# Designing a minibinder for holo-[acyl-carrier-protein] synthase

The target is holo-[acyl-carrier-protein] synthase from Oscillospiraceae.

Target sequence: MLRCGCDIIEIERIKKSMEDPRFLQRVFTAGERDYFTQKNSAPQTVAGVFAAKEALVKLVGTGFRGLSFTDIEVVHTPQGKPYYRLAPRAAARLGDYEQLDLSISHDTGRAMAVAVCL

Starting binder sequence: QSLLEFFEKNPGALGFDILSDRMKERFKQAENVEEFADVAKFFLPEEEAEILVEAYEKKPEMSPEEALEFAKSKSKDVDDSFLYMIYKALYEQ

In silico complex, binder last:
């Protein structure tokens, strides 16, 4: 069965949150933080990854109870395509699926992510 | 000036506005303590989540200032970022 979730966020709110390094530590994995550093910590990049985590949470709904932000990792291919890498317990809560896909986009003010599961 | 006064006069000062707002949005959907605890565990480490749940349960009996002091009494590792999230989640309109 087709399932989806999406999220949109103001980039400036992420930029302000990034002023406190504890924000990045609470929300993002070490791998994600390394990726941000490679991207010169661009606020739109961070906002897109945050929105992607939220989009997956909305897709799964109550099935993600007891999990955390860091159980959901956004990874990028060498070509820059984002995809999810889930901790085993998060993958179990998603249930059976044939495909999980992710798209991230932004403009000057907002970042958006869509998660689709088939 | 007290920590509560600082939070009230300086919204977003600790850079945790978006995280706190998203947690608060999810709390509105919680219908019982167990659902509230599930939301807290998503946003916070286990120790902090447990403290927030206790504060939520005691909220009818505590002022905002009492809730912050309650949280500080539960652990020496409680910092101002967590206290800000308590304030935003439970007391800010």
């Amino acid at each position: 069965m087709l399932r989806c979730g999406c999220d949109i966020i103001e980039i400036e709110r992420i930029k302000k949150s990034m002023e406190d390094p504890r924000f990045l530590q609470r929300v993002f994995t070490a791998g994600e933080r390394d990726y941000f550093t490679q991207k010169n910590s661009a606020p739109q990049t961070v906002a897109g990854v945050f929105a992607a985590k939220e989009a997956l949470v909305k897709l799964v709904g109550t099935g993600f109870r007891g999990l955390s932000f860091t159980d959901i990792e956004v990874v990028h291919t060498p070509q820059g395509k984002p995809y999810y890498r889930l901790a085993p317990r998060a993958a179990a809560r998603l249930g059976d699926y044939e495909q999980l896909d992710l798209s991230i986009s932004h403009d000057t003010g907002r970042a958006m992510a869509v998660a689709v599961c088939l | 000036q007290s920590l509560l006064e600082f939070f009230e006069k300086n919204p977003g000062a600790l850079g945790f506005d978006i995280l706190s707002d998203r947690m608060k949005e999810r709390f509105k959907q919680a219908e019982n303590v167990e659902e509230f605890a599930d939301v807290a565990k998503f946003f916070l480490p286990e120790e902090e989540a447990e403290i927030l749940v206790e504060a939520y349960e005691k909220k009818p009996e505590m002022s905002p200032e009492e809730a912050l002091e309650f949280a500080k009494s539960k652990s020496k590792d409680v910092d101002d970022s967590f206290l800000y999230m308590i304030y935003k989640a439970l007391y800010e309109q």

Every structure and outcome described here is a computed prediction, and none is a laboratory measurement.

## Helix 2 and the target's acidic patch

The first variant, F16W/R22I/R26Q, ranks far worse than the starting design. All three changes fall in the binder's helix 2. Originally, binder F16 rests against target D20, R22, F23 and R26. Binder R22 forms salt bridges with target D7 and E54, hydrogen-bonds to the backbone of target I8 and leans on target F50, while binder R26 also pairs with E54.

The variant cannot be placed reliably on the target. Losing positive charge opposite an acidic patch is a plausible cause, though the bulkier tryptophan may contribute. The starting design remains the parent sequence, the one on which the next changes are made.

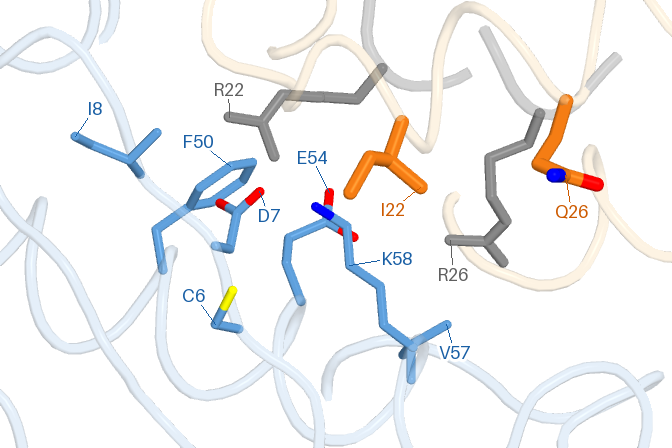
Binder changes R22I and R26Q, laid onto the earlier design's pose near target D7, F50 and E54, with old side chains in gray, new ones in orange and target residues in blue. In every panel, a dashed line is a polar contact in that particular model; only those that persist from model to model count as bonds in the text.

With L14N/R22Y, predicted affinity falls steeply. Binder L14, also in helix 2, has no lasting contact to lose, and the variant's binding position is too uncertain to show new ones. Tyrosine can hydrogen-bond, but it lacks the charge that pairs binder R22 with target D7 and E54. That makes R22Y the likelier culprit, although it is not tested alone.

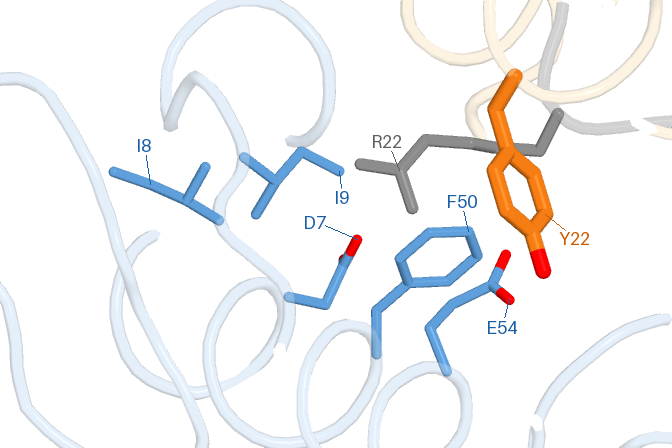
Binder change R22Y, laid onto the earlier design's pose beside target D7, I8, F50 and E54.

## Where helices 2 and 3 meet the target

L14A/I18F/F42Y is predicted to be helpful and becomes the parent sequence. Binder position 14 still makes no consistent contact. In helix 2, the larger F18 keeps isoleucine's contacts with target I9, R13 and F50 and also reaches I14, while binder R22 no longer leans on F50.

In helix 3, binder F42 lies against target V57, L67, S68 and F69. Its replacement, Y42, trades L67 for F64, hydrogen-bonds to target E54 and makes a backbone-to-backbone hydrogen bond with F69. An aromatic ring tipped with a hydroxyl seems well suited to a greasy surface bordered by an acid, but the gain belongs to the three changes as a group.

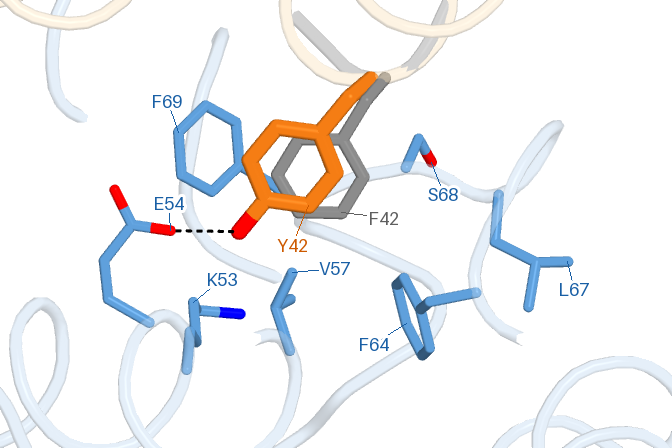
Binder change F42Y among target E54, V57, F64, L67, S68 and F69.

K9N/R26K leaves predicted affinity about where it was, so the parent sequence stays. Binder position 9, in helix 1, does not engage the target with either residue. Binder R26 by now only grazes target E54 and V57, and lysine restores a salt bridge to E54. An extra ion pair need not bring a net gain, perhaps because both charges must give up some water to form it.

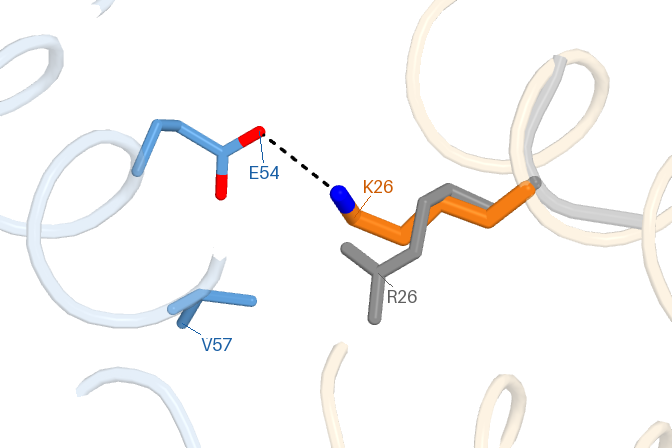
Binder change R26K next to target E54 and V57.

Predicted affinity rises with G15A/R26K, and both changes are carried forward. In helix 2, binder A15 retains glycine's backbone hydrogen bond to target S17 and now nestles against S17 and D20. Alanine also generally favors a helix more than glycine does. Binder K26 again pairs with target E54, and this time lies against F64 too.

Helix 3 adjusts as well: binder D38 and V39 meet target F64, Y42 regains target L67, and E35 lets go of target R65. Since R26K brought no gain in the previous variant, A15 may be the important addition, either alone or in concert with the lysine.

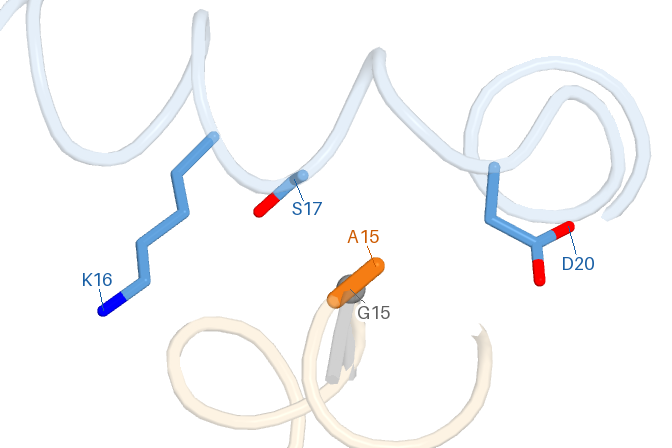
Binder change G15A beside target K16, S17 and D20.

## The rim and the supporting helices

The variant A13L/K41G ranks better and takes over as the parent sequence. In helix 2, binder L13 just brushes target R22, where alanine had no regular contact. In helix 3, position 41 only skims target L67 and S68, whether it is lysine or glycine. These small differences do not explain the improvement.

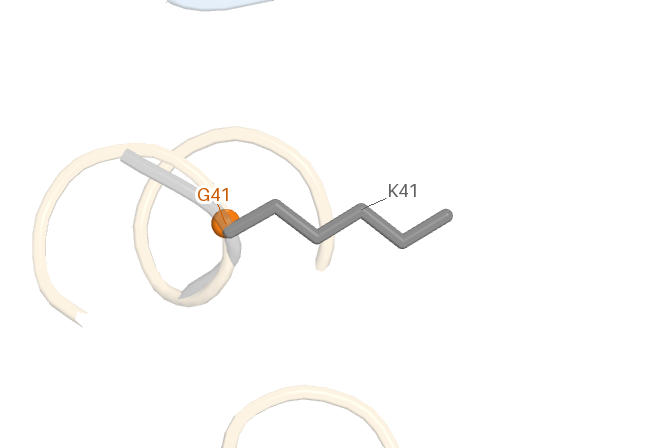
Binder change K41G, with no target residue close enough to be drawn.

L52F/S63T is predicted to be harmless, ranking about level with the parent sequence, and is not kept. Binder position 52 is in helix 4 and position 63 in a loop. Neither holds on to the target before or after, which fits the unchanged ranking.

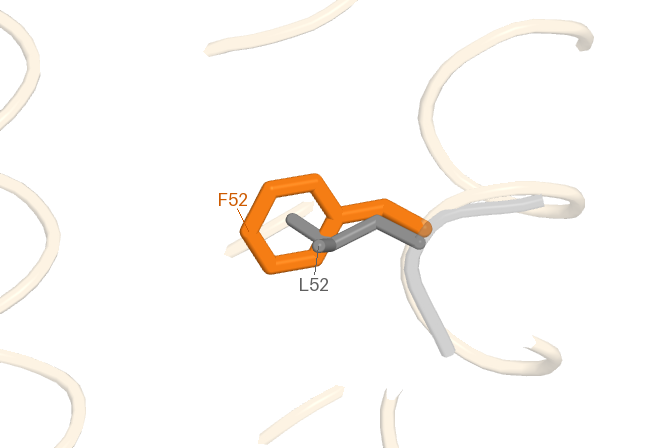
Binder change L52F, with no target residue near enough to appear.

For F82L/Y87L, predicted affinity falls sharply. Both changes replace aromatic rings in the binder's helix 6. F82 has only a glancing contact with target R26, which leucine loses, and position 87 has no stable contact in either form. Elsewhere, binder K26 and Y42 both lose their packing against target F64. The rings may support the fold that presents the interface, so that removing them is felt at a distance.

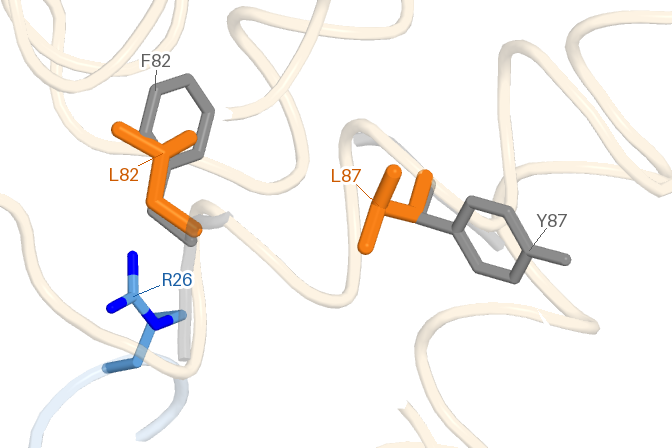
Binder changes F82L and Y87L, shown with target R26.

## Packing around target S17, F50 and F64

A15V/F16W/F18L ranks far below the parent sequence. In the parent, binder A15 sits against target S17 and D20, F16 against the stretch from target D20 to R26, and F18 against target I9, R13, I14 and F50. No dependable bound arrangement emerges for the variant. All three replacements are hydrophobic, so shape is the likely issue: valine branches close to the backbone, tryptophan needs more room, and leucine lacks a flat ring.

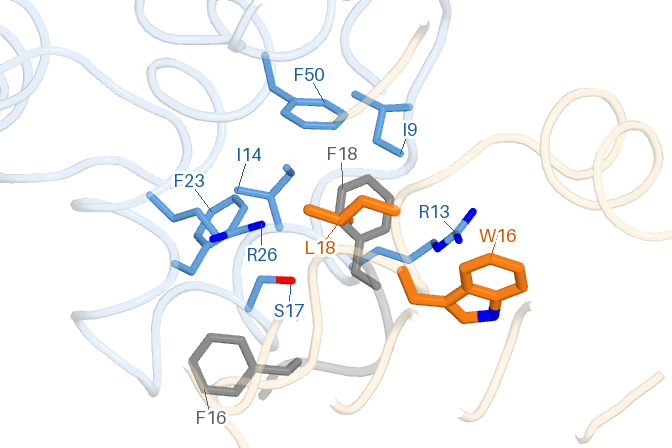
Binder changes F18L and F16W near target I9, R13, I14, F23, R26 and F50.

L13Q/K26R/E34M is predicted to be very harmful. Binder Q13 loses leucine's light touch on target R22. Binder R26 keeps the salt bridge to target E54 but not lysine's contact with F64, which binder V39 also loses. In helix 3, binder E34 pairs with target R65, whereas neutral methionine only grazes it.

A new backbone hydrogen bond between binder Y42 and target L67 is evidently not enough to compensate. The missing charge pair and the looser fit around F64 could each matter.

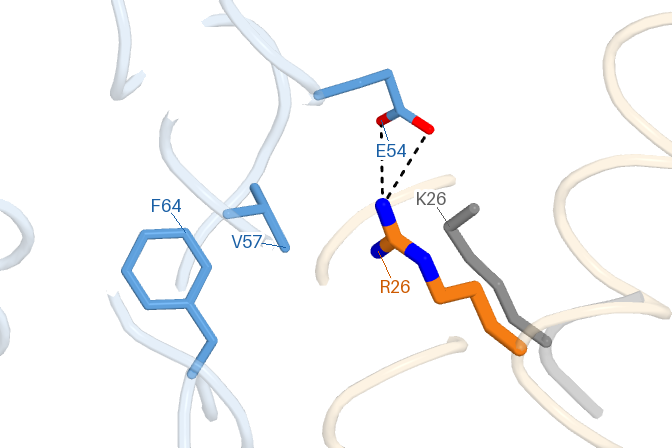
Binder change K26R beside target E54, V57 and F64.

Predicted affinity falls a long way with A15Y/L19S/V39Y. In the parent sequence, binder L19 reaches from helix 2 into a hydrophobic cluster of target F23, V27, F50 and F69, which a small, polar serine would fill poorly. The tyrosines add bulk where binder A15 meets target S17 and D20 and where V39 meets target F64. The variant has no trustworthy placement, so both the cavity and the crowding are inferences.

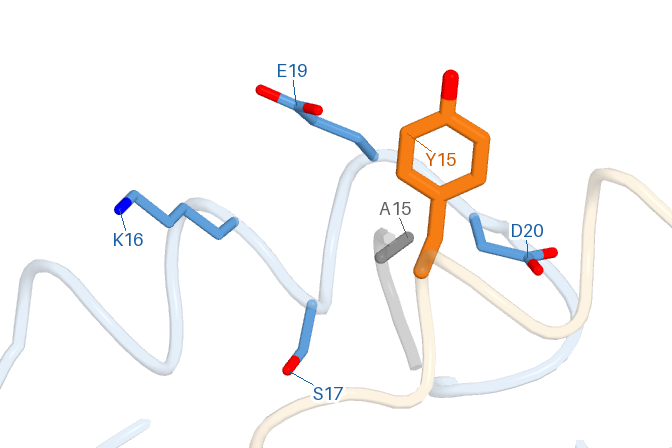
Binder change A15Y near target K16, S17, E19 and D20.

L83A/K88M ranks worse than the parent sequence. Neither of these helix 6 positions has a persistent target contact, before or after, yet binder D38 loses its salt bridge with target R65. Trimming a leucine to alanine could loosen the binder's own packing, but the direct contacts offer no explanation.

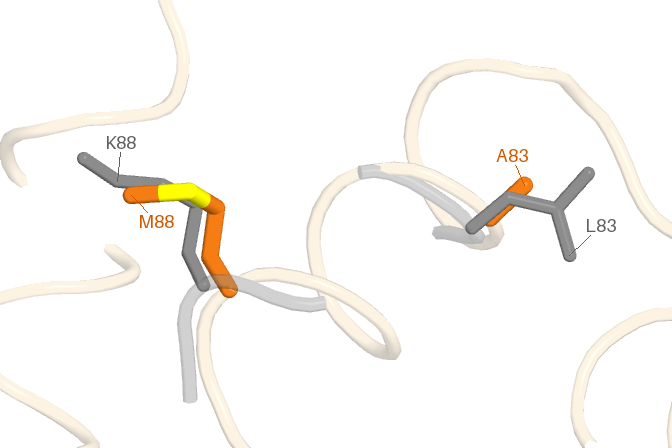
Binder changes L83A and K88M, with no target residue within drawing range.

The helix 2 combination G12D/A15S/F18I is predicted to be harmful. Binder position 12 stays out of regular contact. S15 keeps alanine's interactions with target S17 and adds a hydrogen bond to the backbone of target K16, but gives up D20. I18 retains target I9, R13 and F50 while exchanging I14 for F23, and binder V39 comes away from target F64. The result is consistent with a preference for alanine at 15 and phenylalanine at 18, without separating their effects.

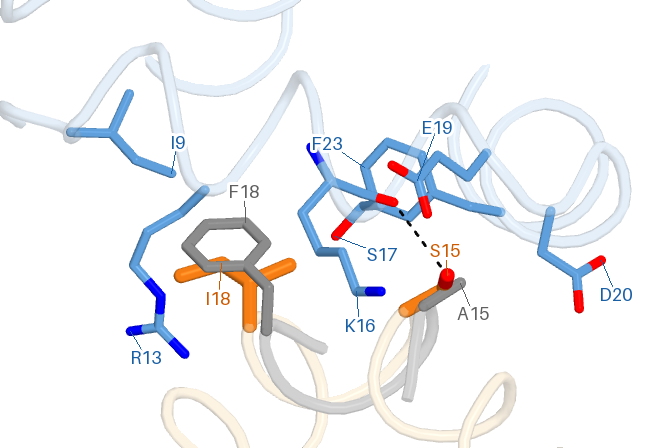
Binder changes F18I and A15S among target I9, R13, K16, S17, D20 and F23.

F16G/F18R/Y42I ranks much worse. It removes three aromatic rings from the binder's interface, and the prediction no longer settles on a clear complex. Glycine leaves no side chain to cover target F23 and its neighbors. Arginine at 18 brings a positive charge to a largely hydrophobic site beside target R13. Isoleucine at 42 cannot reproduce tyrosine's hydrogen bond to target E54. Any of these could be costly.

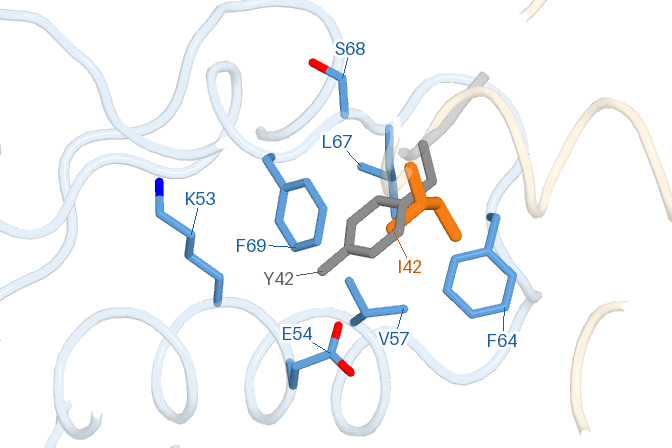
Binder change Y42I, laid onto the earlier design's pose near target E54, V57, F64 and F69.

## Outer positions and the target's R22 and R26

With K26R/D80Y, predicted affinity falls heavily. In the parent sequence, binder D80 in helix 6 forms a salt bridge with target R22, which tyrosine cannot do, and binder K26 contacts target E54 and F64. The variant's own contacts cannot be read with confidence. Arginine at 26 keeps the charge and was tolerated in earlier designs, which points toward D80Y. However, K26R has now appeared in two large losses and may share the blame.

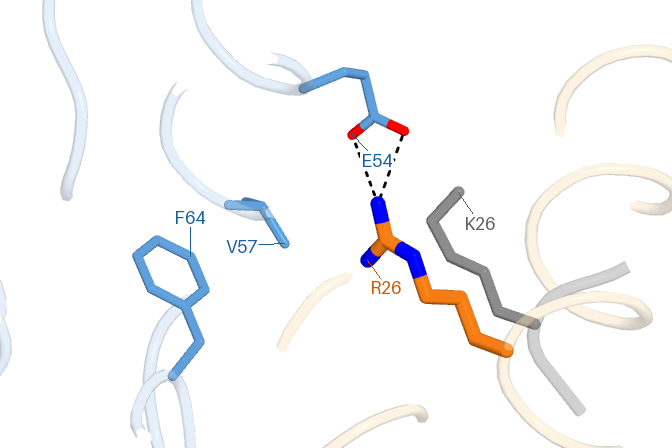
Binder change K26R, shown with target E54, V57 and F64.

K9N/M62L ranks about the same as the parent sequence, which is retained. Neither binder position 9 in helix 1 nor position 62 in a loop engages the target, with the old residues or the new. Both variants containing K9N leave the ranking essentially unmoved, suggesting that this lysine matters little.

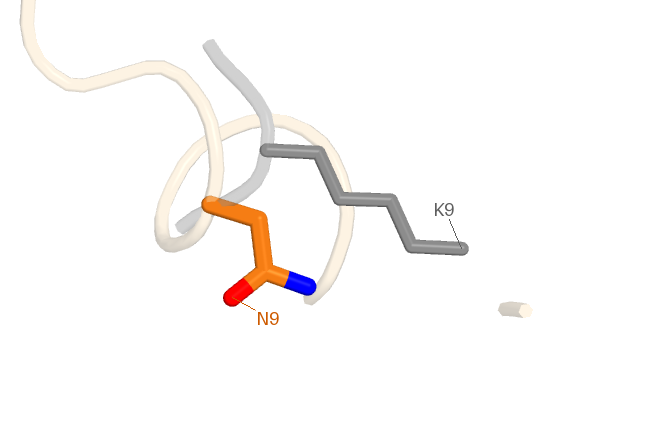
Binder change K9N, with no target residue close enough to show.

D80P/F82L is predicted to be strongly harmful. Proline removes the charge that pairs binder D80 with target R22, and it constrains the backbone of helix 6. Leucine replaces the binder ring that lightly touches target R26. No reliable binding position is found. F82L also featured in an earlier steep loss, so the missing salt bridge need not be the whole story.

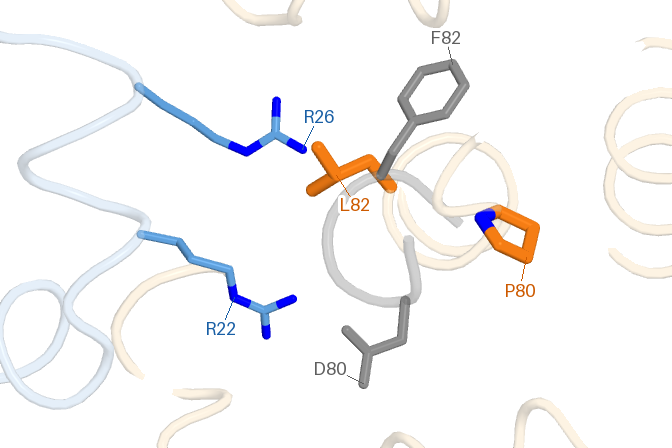
Binder changes D80P and F82L, laid onto the earlier design's pose near target R22 and R26.

The pair F16W/E48Q ranks far worse. Binder E48, in helix 4, forms a salt bridge with target R26, and binder F16 lies against that same arginine along with target D20, R22 and F23. Glutamine keeps roughly the shape of glutamate without its charge, while tryptophan enlarges the ring. The resulting complex is too uncertain to interpret. Every variant containing F16W fares badly, which hints at a size limit, though it always comes with other changes.

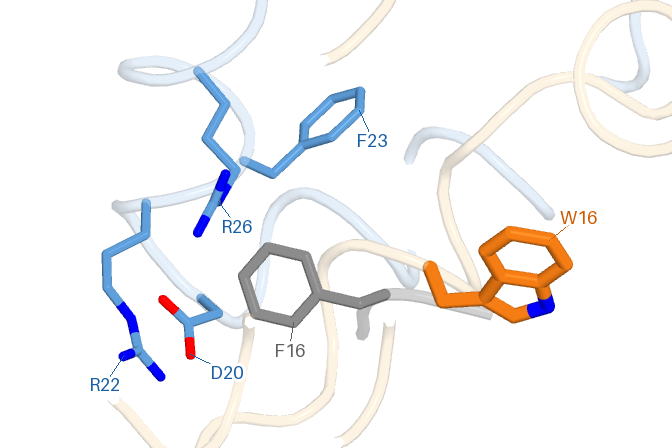
Binder change F16W, laid onto the earlier design's pose beside target D20, R22, F23 and R26.

A15L/E48K makes predicted affinity fall sharply. Leucine may be too large for the spot where binder A15 meets target S17 and D20. Lysine at 48 reverses the charge facing target R26, which would be expected to turn attraction into repulsion. Without a convincing bound structure for the variant, neither explanation can be singled out.

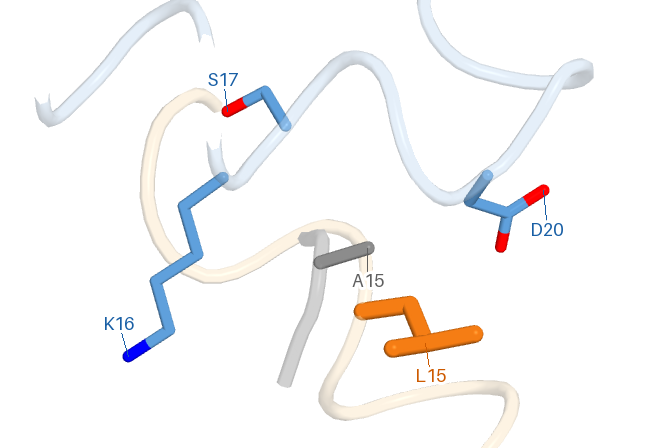
Binder change A15L next to target K16, S17 and D20.

## The whole interface

The best design overall is the parent sequence established by A13L/K41G. Relative to the start, it carries A13L/L14A/G15A/I18F/R26K/K41G/F42Y. It ranks far better than the starting design, and its interface is predicted with confidence.

Final binder sequence: QSLLEFFEKNPGLAAFDFLSDRMKEKFKQAENVEEFADVAGYFLPEEEAEILVEAYEKKPEMSPEEALEFAKSKSKDVDDSFLYMIYKALYEQ

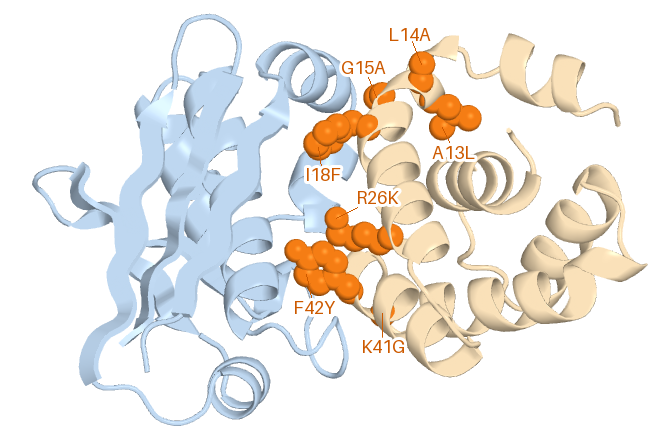
The whole final complex, with the target in pale blue, the binder in pale orange and side chains that differ from the start as orange spheres.

## What this target wants from a binder

The predictions favor a hydrophobic center built from helices 2 and 3, although every variant combines changes and the preferences at single positions are therefore inferred. Phenylalanine suits binder position 16, against target F23, and position 18, against target I9, I14 and F50. Binder L19 fills the cluster around target V27, while V39 and F43 cover target F64 and F69, respectively. Position 15 appears to want a small residue, with alanine favored. At 42, tyrosine combines ring packing with a hydrogen bond to target E54.

Around that center, the favored designs match the target's charges. Binder R22 and K26 supply positive charge, with R22 reaching target D7 and both reaching E54. Acidic binder residues answer the target's arginines: D21 pairs with R13, E34 and D38 with R65, E48 and D79 with target R26, and D79 and D80 with target R22.

The predictions disfavor variants that remove or reverse the charges at binder positions 22, 34, 48 and 80, put bulky residues at 15 or tryptophan at 16, strip out the central rings, or make position 19 polar. They also argue for caution in helix 6, where changing F82 with Y87, or L83 with K88, lowers predicted affinity despite little direct contact with the target.